Substitutions in a minibinder against a DUF615 domain-containing protein

The target, a DUF615 domain-containing protein from Betaproteobacteria: MIRQVTPQEAKPSKSQRKRAMNHLQDLGEALVTLRDNEFARVKLPERLRDAVVACRLIKAHEAKRRQLQYVGRVMRELDETEFRSVLLQLQKFRPVTVSKANEATPSTSSQTSMFPQAGEKTL

The starting 71-residue minibinder: MSELDLLREFFQQFPGVEGSEEARKARRDLMEAIEKLYEAAKSEEEKERILINGFNMAINYYLAEKEEQQQ

A model of the two together, with the target as the first chain:
């Protein structure tokens, strides 16, 4: 045996966290690449909309890459209602992208207020 | 001094302004995009939101630059 096989617990690896962010960036890219008439028909939270429009205006490769990363971060920070609204609207124009994101992205619905931690502080 | 000038000055005052040329170019390209958004805004409320979001974007670019330096 060259390598020991150890059971992997359910903790997310660095690669798994990066993959989840990549799916959020793919969703953000779908927003950035919508045609003008499609984009006019979506309603986005204003901070997401501003980030997406800024990305659409940027031409330089490195700046666009960073802006797309920021769009993905804003997507992650949306509350559940906002995120579902964005997904439903994207489904009309980019159904394959939304389906892949749903398969790979675990739900972020565990935003319970002040859940018990052993030494819990306010929440 | 306009409110856009405040944001532009904020970008210039960030620590690490002497980061890579790529980082400096990315900051300038973002600022140009924000300026276009601000100039197209139709209400003072929208302009204020664009500026607030611009500051958040600036902070994100700074944090990304720092993360790259500490890798």
């Amino acid at each position: 045996m060259i390598r020991q096989v150890t059971p992997q617990e359910a903790k997310p690896s660095k690669s798994q966290r990066k993959r989840a962010m990549n799916h959020l960036q793919d969703l953000g890219e779908a927003l950035v690449t919508l045609r003008d008439n499609e984009f006019a028909r979506v309603k986005l939270p204003e901070r997401l909309r501003d980030a997406v429009v800024a990305c659409r205006l940027i031409k330089a490769h490195e700046a666009k890459r960073r802006q797309l990363q920021y769009v993905g971060r804003v997507m992650r920070e949306l509350d559940e209602t906002e995120f579902r609204s964005v997904l439903l609207q994207l489904q009309k124009f980019r159904p394959v992208t939304v389906s892949k994101a749903n398969e790979a992205t675990p739900s972020t619905s565990s935003q319970t207020s002040m859940f018990p931690q052993a030494g819990e502080k306010t929440l | 001094m306009s409110e856009l000038d405040l944001l532009r000055e904020f970008f210039q005052q960030f620590p690490g302004v002497e980061g890579s040329e790529e980082a400096r170019k990315a900051r300038r390209d973002l600022m140009e995009a924000i300026e276009k958004l601000y100039e197209a805004a139709k209400s003072e409320e929208e302009k204020e939101r664009i500026l607030i979001n611009g500051f958040n974007m600036a902070i994100n670019y700074y944090l990304a630059e720092k993360e790259e330096q500490q890798q």

The site was a mostly helical stretch of the target, where a hydrophobic patch (V53, A54, L57, I58) lay among charged and polar side chains. The binder's second helix rested on that patch and on target A63, while its third helix met target E46, R47, D50, R66, Q67, Y70 and R73. All structures and binding effects were computed, not measured.

1. There was reason to expect that E68->F made binding to the target far weaker. Binder E68, in the third helix, had formed a salt bridge with target R66 while lying near the like charge of target E62. The variant could not be placed reliably, but losing the bridge probably cost more than easing the repulsion gained.

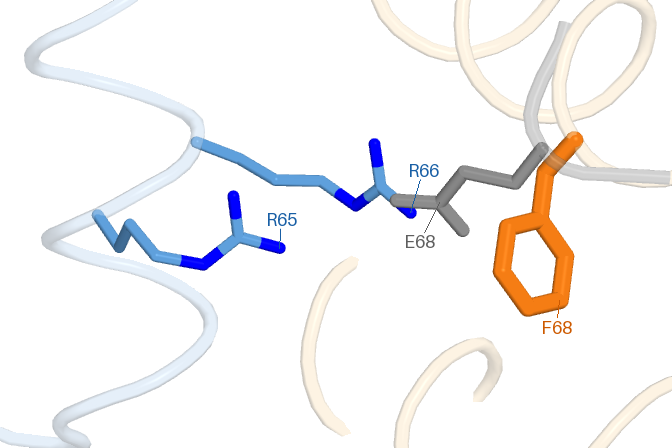
E68->F overlaid on the parent's pose near target R65 and R66, with the old side chain gray, the new one orange and target residues blue. These views use one predicted model apiece and draw its polar contacts as dashes; the text follows the consensus of the predictions, so the two can differ.

2. With E22->Q and L30->Q, the binder was predicted to grip far worse. In its second helix, E22 had sat near target E62, and L30 had grazed target A54, I58 and Q67. No dependable complex emerged. A polar amide may have suited the largely hydrophobic surroundings of position 30 poorly, though this design did not separate the substitutions.

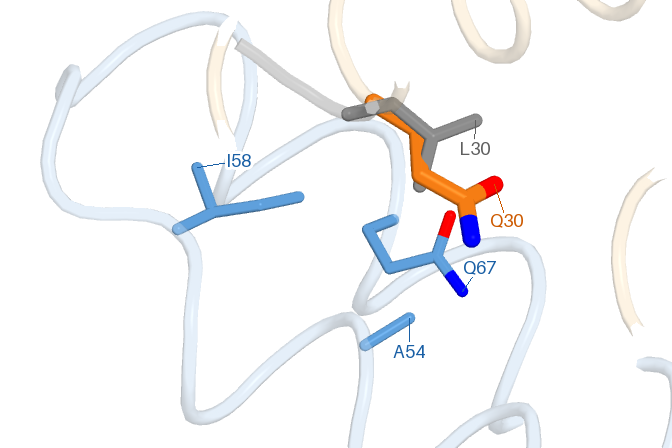
L30->Q beside target A54, I58 and Q67.

3. As for E65->K, the modelled binding was looser. Both side chains only brushed target R66 from the third helix. Binder Y61 lost its hydrogen bonds to target Q67, although binder D29, M57 and A64 gained contacts. A positive charge near target R66 may have unsettled that neighborhood.

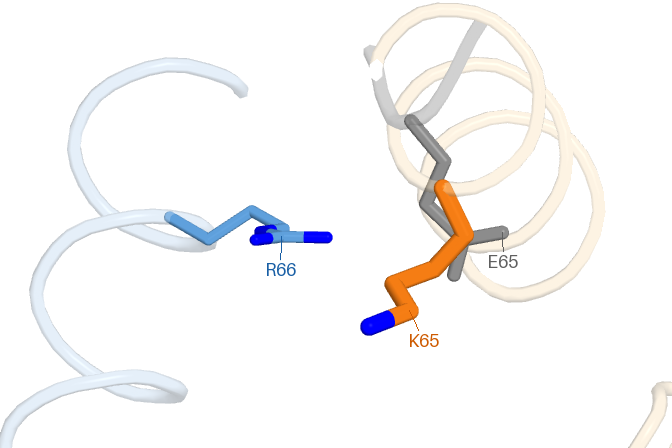
E65->K beside target R66.

4. L37->F was expected to weaken binding greatly. The leucine, in the second helix, had nestled against target V53 and A54, and the variant found no convincing placement. A rigid ring was probably too bulky there.

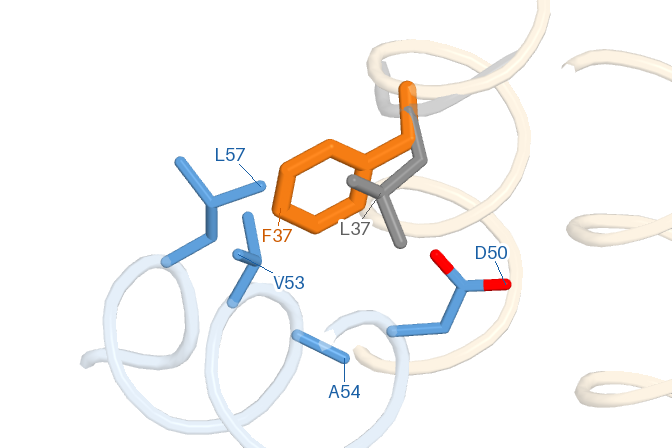
L37->F overlaid on the parent's pose, with target D50, V53, A54 and L57.

5. With N53->W, the predicted grip was much poorer. This third-helix asparagine had lain against target R47 and hydrogen-bonded to target D50. The new arrangement was uncertain, but tryptophan plausibly crowded a spot suited to a small polar group.

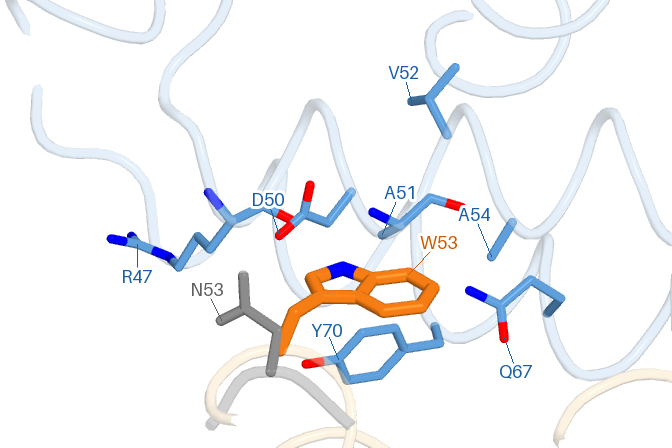
N53->W overlaid on the parent's pose, near target R47, D50, A51 and Y70.

6. For K36->Q with N56->D, the computed binding was tighter, and this design became the parent sequence. Binder Q36 leaned on target L57 as the lysine had. In the third helix, N56 had only skimmed target Y70, whereas D56 packed against it, hydrogen-bonded to it and formed a salt bridge with target R47. Binder N53 lost its packing against target D50. The aspartate looked the likelier contributor, but was never tested alone.

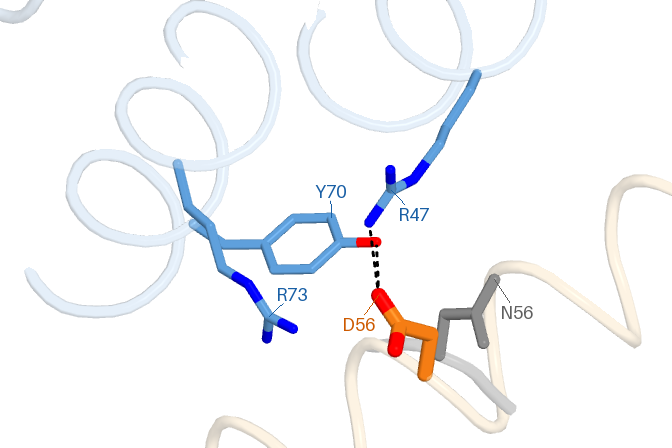
N56->D among target R47, Y70 and R73.

7. There were grounds to expect that E22->Q alone strengthened binding, and it was carried forward. The neutral amide touched and hydrogen-bonded to target E62, apparently turning a repulsion into an attraction, even though binder A33 and Q36 drew away from target L57. That cast suspicion on L30->Q in design 2, albeit in a different background.

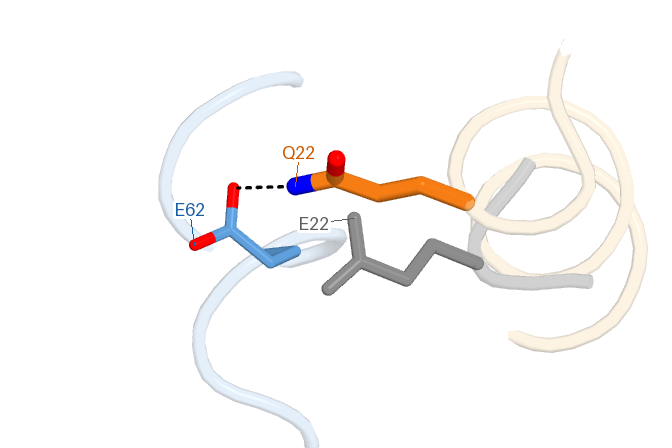
E22->Q beside target E62.

8. With Y61->W, the binder was modelled to grip better, and tryptophan entered the parent sequence. The third-helix tyrosine had lain against target R66 and Q67, hydrogen-bonding to the latter's side chain and backbone. Tryptophan gave up the backbone bond, kept the rest and also covered target A63, so its broader ring may have fitted this surface more fully. Binder A33 shifted from target I58 back to L57, and binder A64 left target R66.

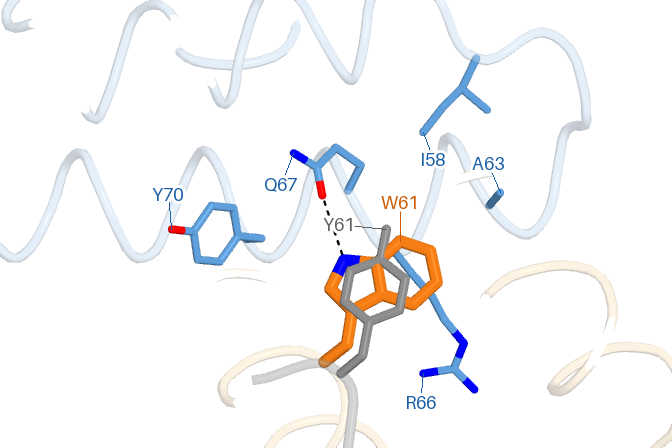
Y61->W among target I58, A63, R66, Q67 and Y70.

9. As for A23->Q, L37->M and A64->E together, predicted binding was tighter, and all three were kept. Binder position 23 made no lasting contact before or after. M37 retained the leucine's hold on target V53 and A54 and extended it to D50 and L57, perhaps flexing where phenylalanine could not. In the third helix, E64 formed a salt bridge with target R73, where alanine had lacked a steady partner. Their individual shares remained unknown.

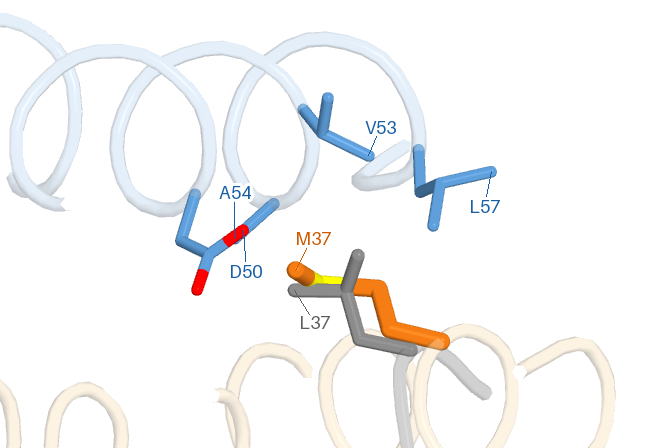
L37->M against target D50, V53, A54 and L57.

10. L30->V, M37->F and W61->E were expected to make binding far weaker. They replaced the binder side chains resting, respectively, on target I58, on the patch around target V53, and on target A63, R66 and Q67. No credible binding mode remained. Disrupted packing was the likely cause, though only phenylalanine at 37 had been tried separately.

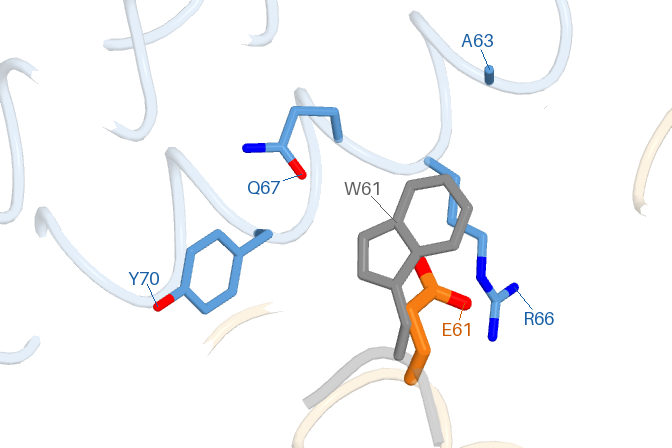
W61->E overlaid on the parent's pose, with target A63, R66, Q67 and Y70.

11. With the reversion W61->Y, the predicted grip was about the same, so tryptophan stayed. Tyrosine kept target R66 and regained the backbone bond to target Q67, but gave up packing against target A63 and Q67. Binder N60 also lost its hydrogen bond to target R73. The contacts did not explain why tryptophan's earlier advantage had disappeared.

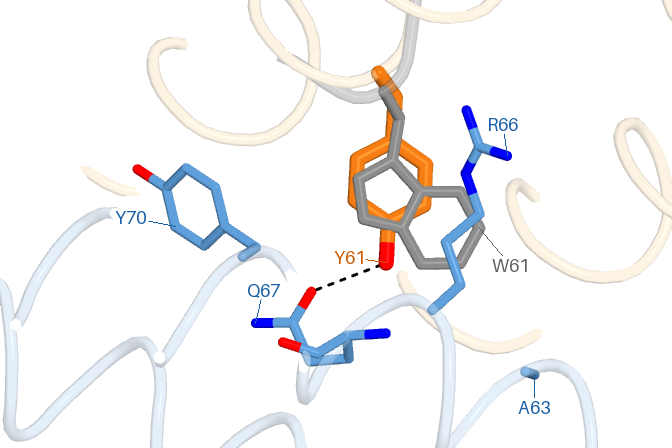
W61->Y among target A63, R66, Q67 and Y70.

12. For E46->A, computed binding roughly matched that of the parent sequence, which was retained. Binder E46, in the third helix, had made only glancing contact with target R49, and alanine made no steady contact, so there was apparently little to lose.

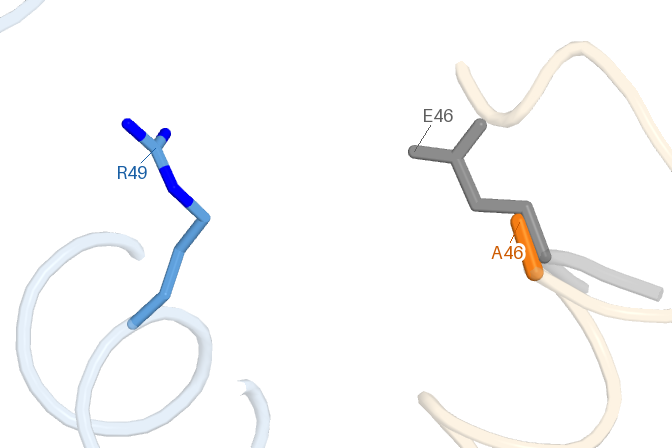
Binder E46->A near target R49.

13. There was reason to expect that A33->M left binding neither stronger nor weaker, and it was not adopted. The second-helix alanine had sat against target A54 and L57, while methionine met L57 and I58. This looked like an even exchange of hydrophobic contacts.

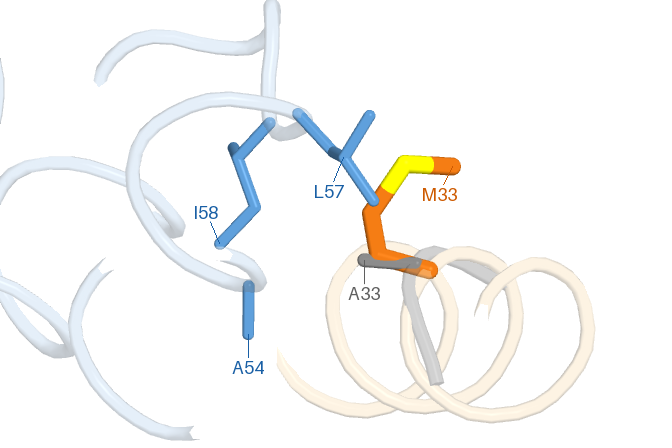
A33->M against target A54, L57 and I58.

14. With R49->A and N53->L, the binder was predicted to hold on far worse. In its third helix, R49 had formed a salt bridge with target E46, and N53 a hydrogen bond with target D50. Neither nonpolar replacement could supply those bonds, which may explain why no reliable complex was found, but the blame could not be divided.

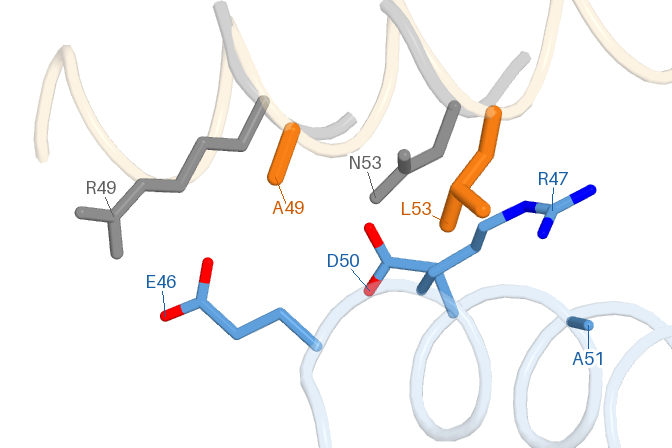
R49->A and N53->L overlaid on the parent's pose, with target E46, R47, D50 and A51.

15. As for R49->K with E65->K, modelled binding was looser. Binder K49 lost the arginine's salt bridge to target E46 and merely grazed target E77. Position 65 went from brushing target R66 to a salt bridge with target E62. The whole binder shifted: Q22 lost its packing against target E62, and A26 and D29 theirs against target A63, while D29 and L30 found new contacts. Positive charge alone may not have sufficed at 49, but E65->K had already been unfavorable by itself.

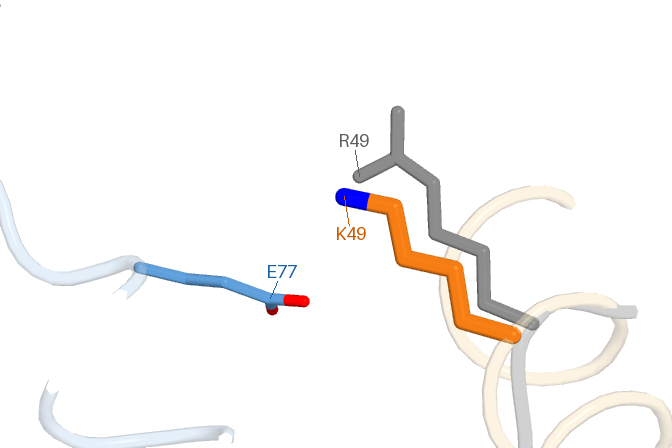
R49->K near target E77, with the parent binder overlaid on the new pose.

16. L30->K was expected to weaken binding severely. The leucine had rested against target I58, and the variant could not be positioned with any certainty. Burying a charge beside that hydrophobic side chain was probably costly, in keeping with the suspicion about glutamine there.

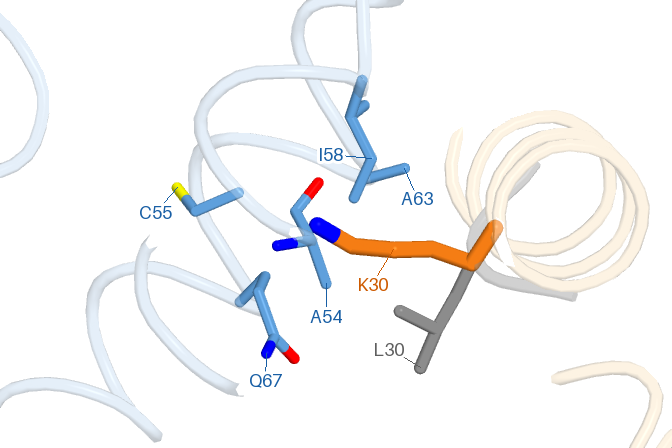
L30->K overlaid on the parent's pose, near target A54, I58, A63 and Q67.

The best overall was design 9, which carried E22->Q, A23->Q, K36->Q, L37->M, N56->D, Y61->W and A64->E. It was predicted to bind far better than the start, with a confidently modelled interface.

Its sequence: MSELDLLREFFQQFPGVEGSEQQRKARRDLMEAIEQMYEAAKSEEEKERILINGFDMAINWYLEEKEEQQQ

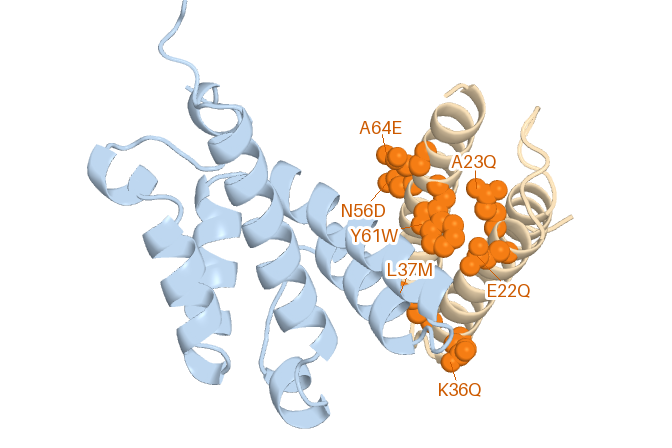
The final complex, with the target pale blue, the binder pale orange and side chains that differ from the start as orange spheres.

Against this target, the predictions favored close hydrophobic packing bordered by matched polar groups. On the binder's second helix, that meant L30, alanine or methionine at 33 and a flexible aliphatic residue at 37 over the target's hydrophobic patch, with a neutral amide at 22 facing target E62. On the third helix, it meant M57 against target A54 and Y70, and tryptophan or tyrosine at 61 hydrogen-bonding to target Q67. Binder R49, N53, N60, E64 and E68 paired with target E46, D50, R73, R73 and R66, respectively. Binder D56 arrived in a favorable pair, though its contacts did not persist in the final model. The predictions disfavored bulky rings at binder 37 and 53, polar or charged residues at 30, lysine at 65, and designs that gave up the salt bridges at 49 or 68.